# Side-chain substitutions in a nanobody against an SgcJ/EcaC family oxidoreductase

The target is an SgcJ/EcaC family oxidoreductase from an Acidobacteriota bacterium, possibly just one domain of the protein. The site combines a helical stretch with neighboring strands and loops.

Target sequence: MSATYDAIQAGNANFMAAFQRGDAAGVAACYTADGQLLPPGSTPLSGTANITAFWQGAMSLGIKSAQLATQSIEERGDLAVEVGQYTLDIQPDGTAAMTDIGKYVVVWKNDGGTWKLHVDIWNTNNPA

Starting nanobody: QVKLQESGGGLVQPGGSLRLSCASSVPPNFLIFWGWYRQAPGKQRELVAGIQKPPGTDYADSVKGRFTISRDDAKNTVFLQMNSLTTEDTAVYYCNAEVKLSIGQLDYWGQGTQVTVSS

Predicted structure:
């Protein structure tokens, strides 16, 4: 296991833990300061404030936890490309619990010795 | 928890005007529809006006030219300006927001605000 693989696994663990405790700012802190989200159905969102607002909104709509499973990592210097599968546990108020499974690509950036999410794109496996 | 809160209803004479407001706790970038329905006594709930994810507004034929929908994303609020009111506009007006998640579409409704148009 490479040091970069281990650092990305730690970064994903921090993301998942912050998400599970409902800490949108903590989730956003896992990204670089100029990081980007590329959510489905949205134009790109950039920067810590916009990323925090996005994840806070997702949590308020009933997204309870995220599980991230790395499928591949390809390292190129201070960048690494992760392809993975996500599972979201979702329970909007007054509804049954549901699961969303999808896939993501994250460009990680080594920022002063710390690997952070730099560009994050994902979509569901569910039909449109 | 998502909440929608209507305000601005009341009693008005025919030809008068009212402005309804609906404050929402849903961030605007998750909405695919945000607008107003109404239900008169003994009638089914019907669409009055809505803003679809840009670009698009819809109006019921009976209100075109008299009602205007608008939104203020900084206040997370949608407004319905109602002019030239008639007794046929008497109803409970409900704010409705539709959200698309990967698992499906969710609808949220306010508790309603009464609009009464009478002499």
């Amino acid at each position: 296991m490479s040091a970069t693989y281990d650092a990305i696994q730690a970064g994903n663990a921090n993301f998942m833990a912050a998400f599970q405790r409902g800490d949108a700012a903590g989730v956003a802190a896992c990204y670089t300061a100029d990081g980007q989200l590329l959510p489905p159905g949205s134009t790109p969102l950039s920067g810590t404030a916009n990323i925090t607002a996005f994840w806070q909104g997702a949590m308020s709509l009933g997204i309870k936890s995220a599980q991230l499973a790395t499928q591949s990592i390809e390292e190129r210097g201070d960048l690494a490309v992760e392809v993975g599968q996500y599972t979201l546990d979702i329970q909007p108020d007054g509804t049954a619990a549901m699961t969303d499974i999808g896939k993501y690509v994250v460009v990680w950036k080594n920022d002063g010795g710390t690997w952070k999410l730099h560009v994050d794109i994902w979509n569901t496996n569910n039909p449109a | 928890q998502v909440k929608l809160q209507e305000s601005g209803g009341g009693l008005v004479q025919p030809g008068g005007s009212l402005r309804l407001s609906c404050a929402s706790s849903v961030p605007p970038n998750f909405l695919i529809f945000w607008g107003w329905y109404r239900q008169a006594p003994g009638k089914q709930r019907e669409l009055v006006a809505g803003i679809q994810k840009p670009p698009g507004t819809d109006y019921a034929d009976s209100v075109k030219g008299r009602f205007t929908i608008s939104r203020d994303d900084a206040k997370n609020t949608v407004f319905l300006q109602m002019n030239s009111l008639t007794t046929e506009d008497t109803a409970v007006y409900y704010c409705n927001a539709e959200v698309k998640l990967s698992i499906g579409q969710l609808d949220y409704w306010g508790q309603g605000t009464q609009v009464t148009v009478s002499s």

Numbering runs sequentially along each chain, not by an antibody scheme. Target residues are labeled as such, and all others belong to the nanobody. Every structure and outcome here reflects a computer prediction of the interface, not a laboratory measurement. Each design modifies the incumbent, the best sequence so far, and is compared with it.

## Design 1: F30->M and S102->H

F30, in CDR1, rests against target helix residues F54, G57, A58 and L61. S102, in CDR3, hydrogen-bonds to target D100, touches target T124 and bonds through its backbone to target N126.

Predicted affinity decreases sharply, and the starting nanobody remains the incumbent. No reliable binding arrangement emerges, so neither substitution can be singled out.

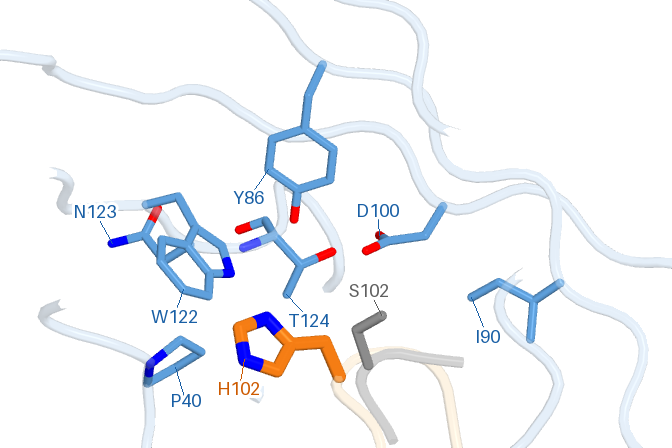
S102->H overlaid on the earlier pose near target D100 and T124, with the old side chain gray, the new one orange and target residues blue. Only one of the repeated predictions is pictured each time, with dashes for its possible hydrogen bonds; only those that persist from model to model count as bonds in the text.

## Design 2: V99->T and S102->A

V99, in CDR3, contacts target L61, while S102 bonds to target D100.

The pair brings a large decrease in predicted affinity and is dropped. The complex is too uncertain to inspect, but threonine adds polarity beside a leucine and alanine cannot form serine's side-chain hydrogen bond. Either could matter.

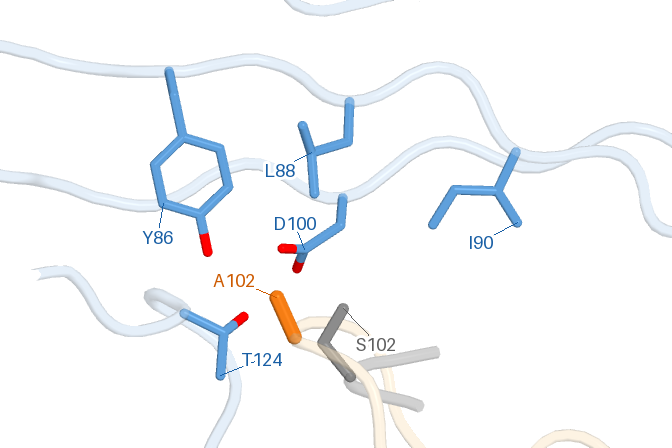
S102->A with target Y86, D100 and T124.

## Design 3: L101->W and Y108->F

Both positions lie in CDR3. L101 grazes target L61, I90 and P92, and Y108 leans on target L61.

Predicted affinity decreases steeply, so neither substitution stays. No dependable pose is found. Tryptophan may be too bulky, although losing the tyrosine hydroxyl could also contribute.

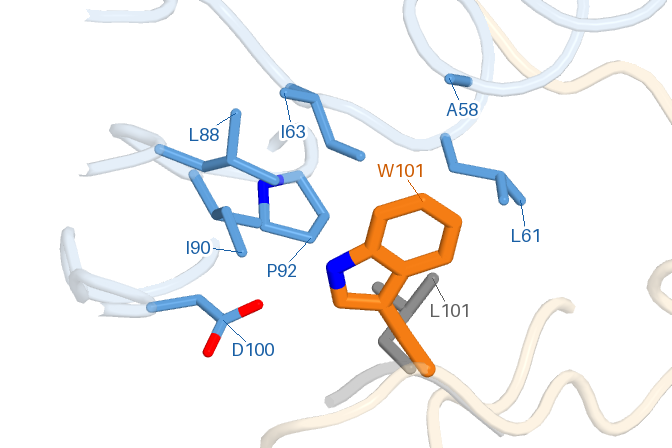
L101->W with target L61, I90 and P92.

## Design 4: F30->Y and I103->M

F30 covers the target helix, and I103, in CDR3, meets target strand residues I90, M98 and D100.

This design is discarded after a large decrease in predicted affinity. Its placement is unresolved. Even conservative substitutions might disturb a close fit, here through an added hydroxyl or a more flexible chain.

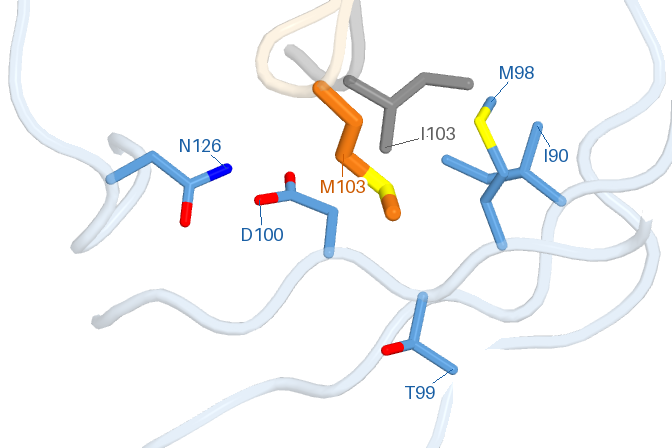
I103->M with target I90, M98 and D100.

## Design 5: L101->E and S102->Y

L101 lightly brushes nonpolar target side chains, and S102 sits by target D100 and T124.

Predicted affinity decreases greatly, leaving the incumbent in place. Without a trustworthy complex, we can only suspect a charge in oily surroundings at 101 or crowding at 102.

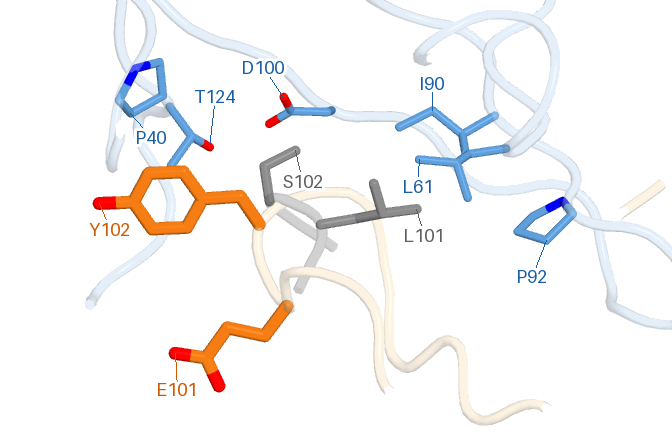
S102->Y and L101->E overlaid on the earlier pose near target L61, I90 and D100.

## Design 6: F30->Y and V99->L

F30 and V99 reach target L61 from different loops.

A steep decrease in predicted affinity rules this pair out. The binding geometry is uncertain. Both side chains grow, possibly beyond the room available beside the helix.

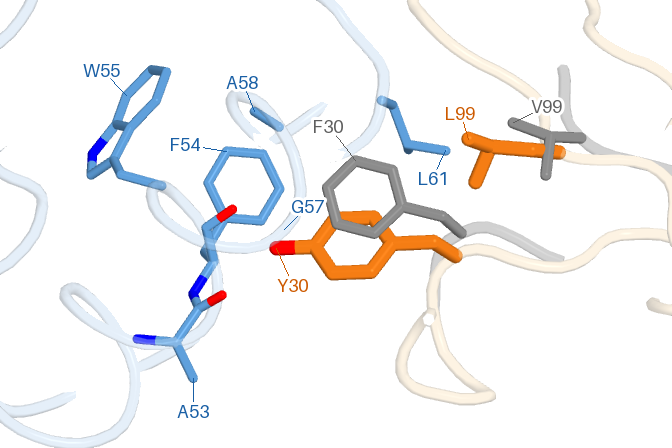
F30->Y and V99->L overlaid on the earlier pose near target F54, G57 and L61.

## Design 7: F30->M and S102->T

F30 lies along the target helix, while the S102 hydroxyl engages target D100.

Predicted affinity again decreases sharply, and the incumbent stands. No convincing pose appears. Keeping a hydroxyl at 102 is evidently insufficient, perhaps because of threonine's branch or the missing ring at 30.

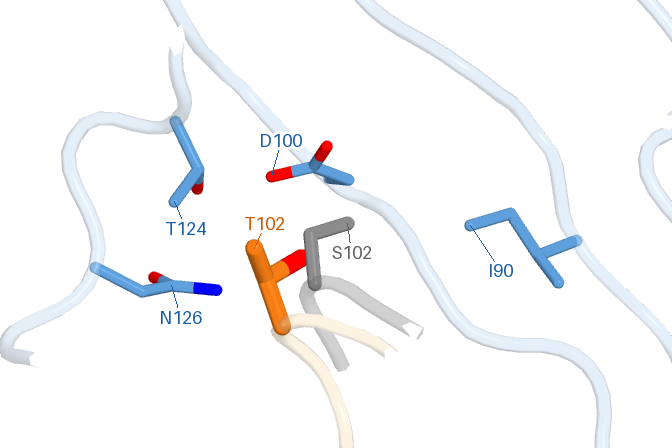
S102->T overlaid on the earlier pose near target D100, T124 and N126.

## Design 8: G104->I and L106->Y

Within CDR3, G104 makes no consistent target contact, and L106 touches target P92.

Predicted affinity increases, and this design becomes the incumbent with both substitutions.

I104 nestles against target I90, P92 and M98. Y106 retains target P92 and adds a hydrogen bond to the backbone of target L61. Nearby, L101 gains target G62 and I63, I103 trades target I90 for T124, and S102 loses target T124. Burying more nonpolar surface and adding a hydrogen bond could each help.

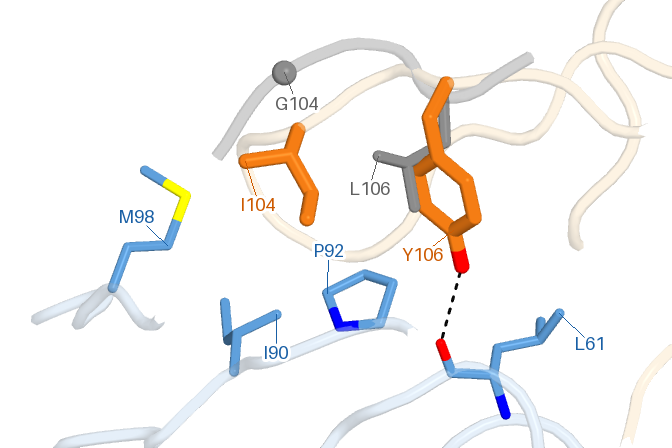
L106->Y and G104->I with target L61, I90, P92 and M98.

## Design 9: Y106->L and Y108->H

Y106 contacts target P92 and the backbone of target L61, a residue Y108 also touches.

Predicted affinity is essentially unchanged, so the incumbent stays.

L106 keeps target P92 without the hydrogen bond, and H108 has no persistent contact. Both lost interactions seem dispensable. That points toward I104 as the source of the previous gain, unless these substitutions offset each other.

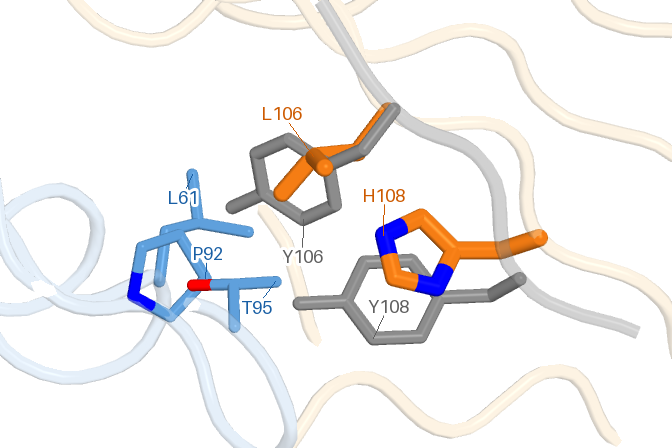
Y106->L and Y108->H with target L61 and P92.

## Design 10: F30->T and I104->H

F30 covers the target helix, and I104 adjoins target I90, P92 and M98.

The decrease in predicted affinity is large, and neither substitution is kept. The nanobody cannot be placed reliably. Both new residues bring polarity to surfaces that probably prefer hydrocarbon.

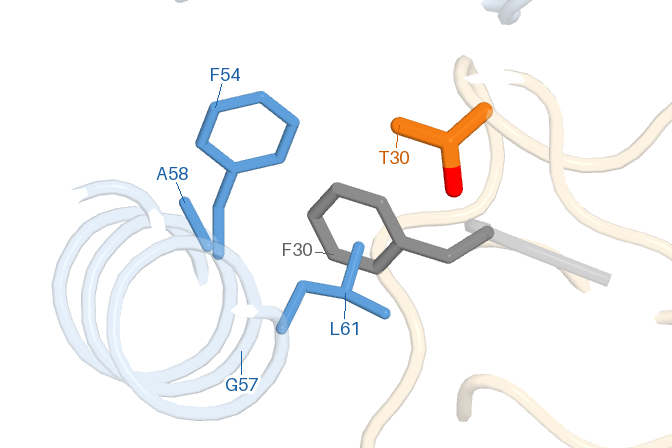
F30->T with target F54, G57, A58 and L61.

## Design 11: L101->G and I103->R

L101 now meets target L61, G62 and I63, while I103 touches target M98, D100, T124 and N126.

Predicted affinity decreases heavily, and the incumbent holds. No credible complex results. Glycine removes a side chain and may loosen the loop, while arginine may fit poorly despite the nearby acid.

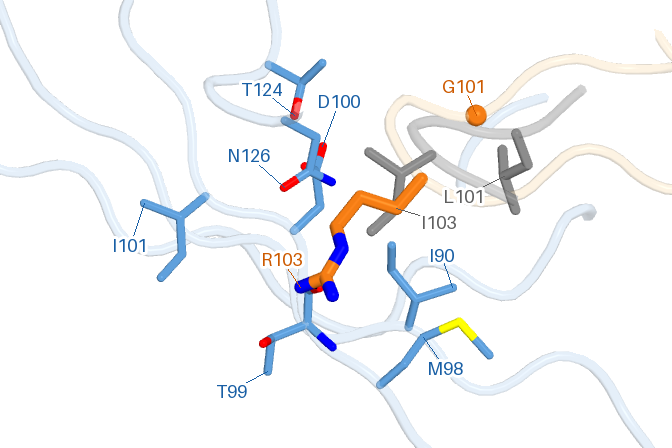
I103->R and L101->G with target M98, D100, T124 and N126.

## Design 12: I103->N and Y106->F

I103 spans target M98, D100, T124 and N126. Y106 touches target P92 and bonds to the backbone of target L61.

Predicted affinity decreases, and the pair is set aside.

N103 retains only target T124 and N126, while S102 gains packing against target D100. F106 touches target L61 and P92 but cannot form the hydrogen bond. Since design 9 tolerates losing that bond, poorer coverage at 103 is the likelier cause.

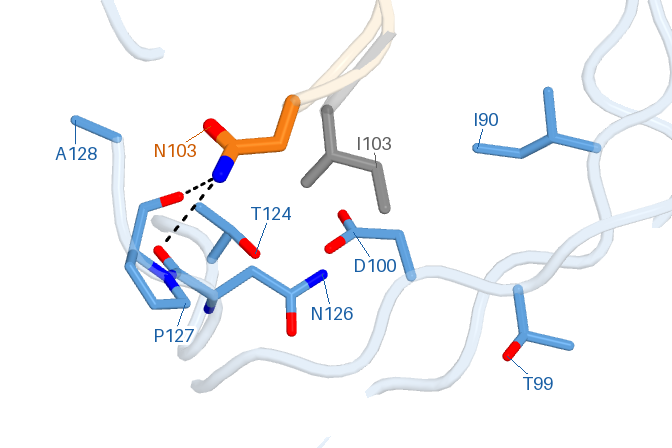
I103->N with target D100, T124 and N126.

## Design 13: D58->N and I103->T

D58, in CDR2, has no regular target contact, whereas I103 reaches across the target strands.

With predicted affinity decreasing, the incumbent is retained.

N58 also makes no steady contact, and T103 keeps only target N126. N29 picks up target S42 and F54, and S102 settles against target D100, but F30 loses target G57 and I104 loses target I90. Threonine probably covers too little surface, despite sharing isoleucine's branching.

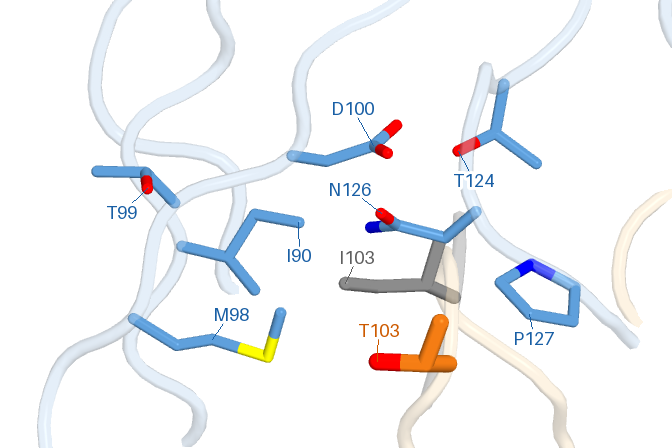
I103->T with target M98, D100, T124 and N126.

## Design 14: S102->D and Y108->H

S102 hydrogen-bonds to target D100, and Y108 rests on target L61.

Here predicted affinity increases, and both substitutions enter the new incumbent.

D102 contacts target P40, N123 and T124 and hydrogen-bonds to the backbone of T124. H108 makes no lasting contact. Framework Q1 gains target D93 and a backbone hydrogen bond with target S60, P27 shifts from target G57 to A53, and L101 releases target L61 and G62.

D102 lies close to the like-charged target D100, which is normally unfavorable, but its new interactions may outweigh the repulsion. Design 9 includes H108 without a gain, making aspartate the likelier contributor, though it is never tested alone.

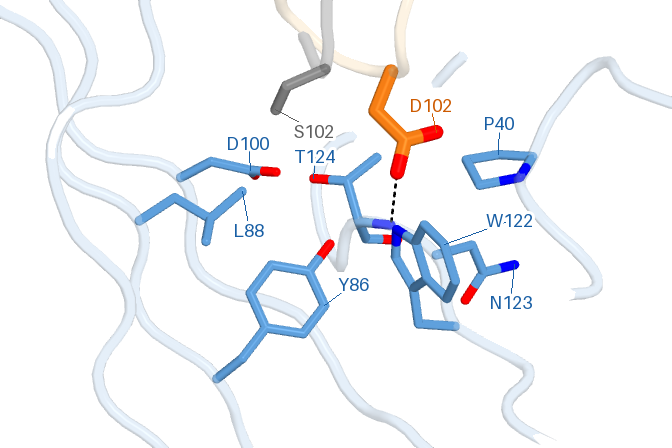
S102->D with target P40, D100, N123 and T124.

## Design 15: P27->E and Y106->L

P27, in CDR1, touches target A53. Y106 engages target L61 and P92.

Predicted affinity decreases markedly, so the incumbent is unchanged.

E27 only skims target A53, and L106 keeps just target P92. L101 moves from target P40 toward A58, L61 and I63, while F30 loses target A58 and I104 loses target L61. Leucine at 106 is tolerated in design 9, so suspicion falls on losing proline, which may brace CDR1, although the backgrounds differ.

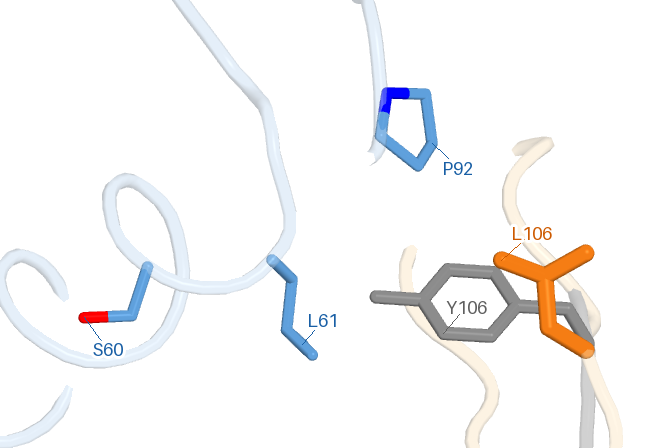
Y106->L with target S60, L61 and P92.

## Design 16: F30->L and Y106->W

F30 lies against the target helix, and Y106 links target L61 and P92.

A large decrease in predicted affinity eliminates this pair. No well-defined complex emerges. Leucine may cover the helix less well than a flat ring, or tryptophan may crowd its neighbors.

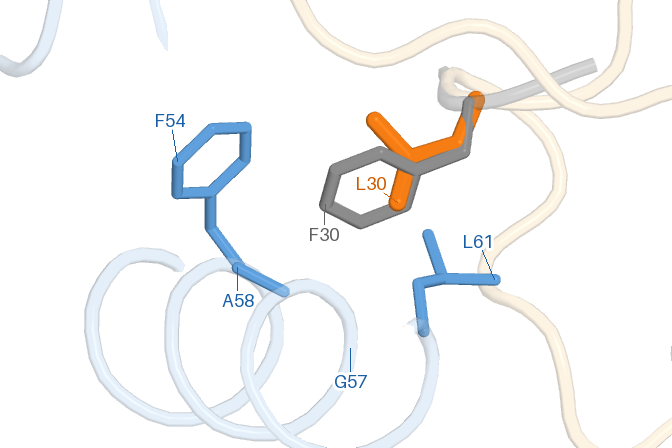
F30->L with target F54, G57, A58 and L61.

## What this target asks of a binder

Design 14 is the best overall. It carries S102->D, G104->I, L106->Y and Y108->H, and its predicted affinity is far above the start, with a confidently modelled interface.

Final nanobody: QVKLQESGGGLVQPGGSLRLSCASSVPPNFLIFWGWYRQAPGKQRELVAGIQKPPGTDYADSVKGRFTISRDDAKNTVFLQMNSLTTEDTAVYYCNAEVKLDIIQYDHWGQGTQVTVSS

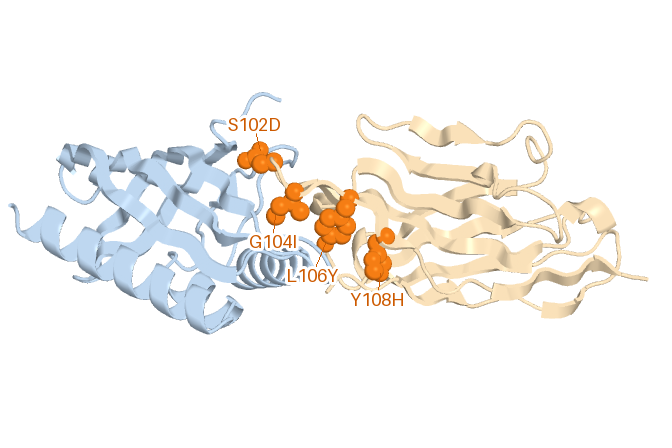
The final complex, with the target pale blue, the nanobody pale orange and side chains differing from the start as orange spheres.

The predictions favor nonpolar coverage of the target helix, especially target L61, which V2, V26, F30 and V99 surround. Phenylalanine appears best at 30, though every replacement comes with a second substitution. Proline seems worth keeping at 27.

In CDR3, they favor hydrophobic side chains: L101 against target P40 and F54, I103 across the strands, and I104 against target L61, I63 and I90. Position 102 suits aspartate bonded to the backbone of target T124. Position 106 accepts tyrosine, or leucine in one background, and 108 need not make contact.

The predictions discourage replacing the ring at 30, putting polar residues at 103 or 104, and stripping, charging or enlarging the side chain at 101.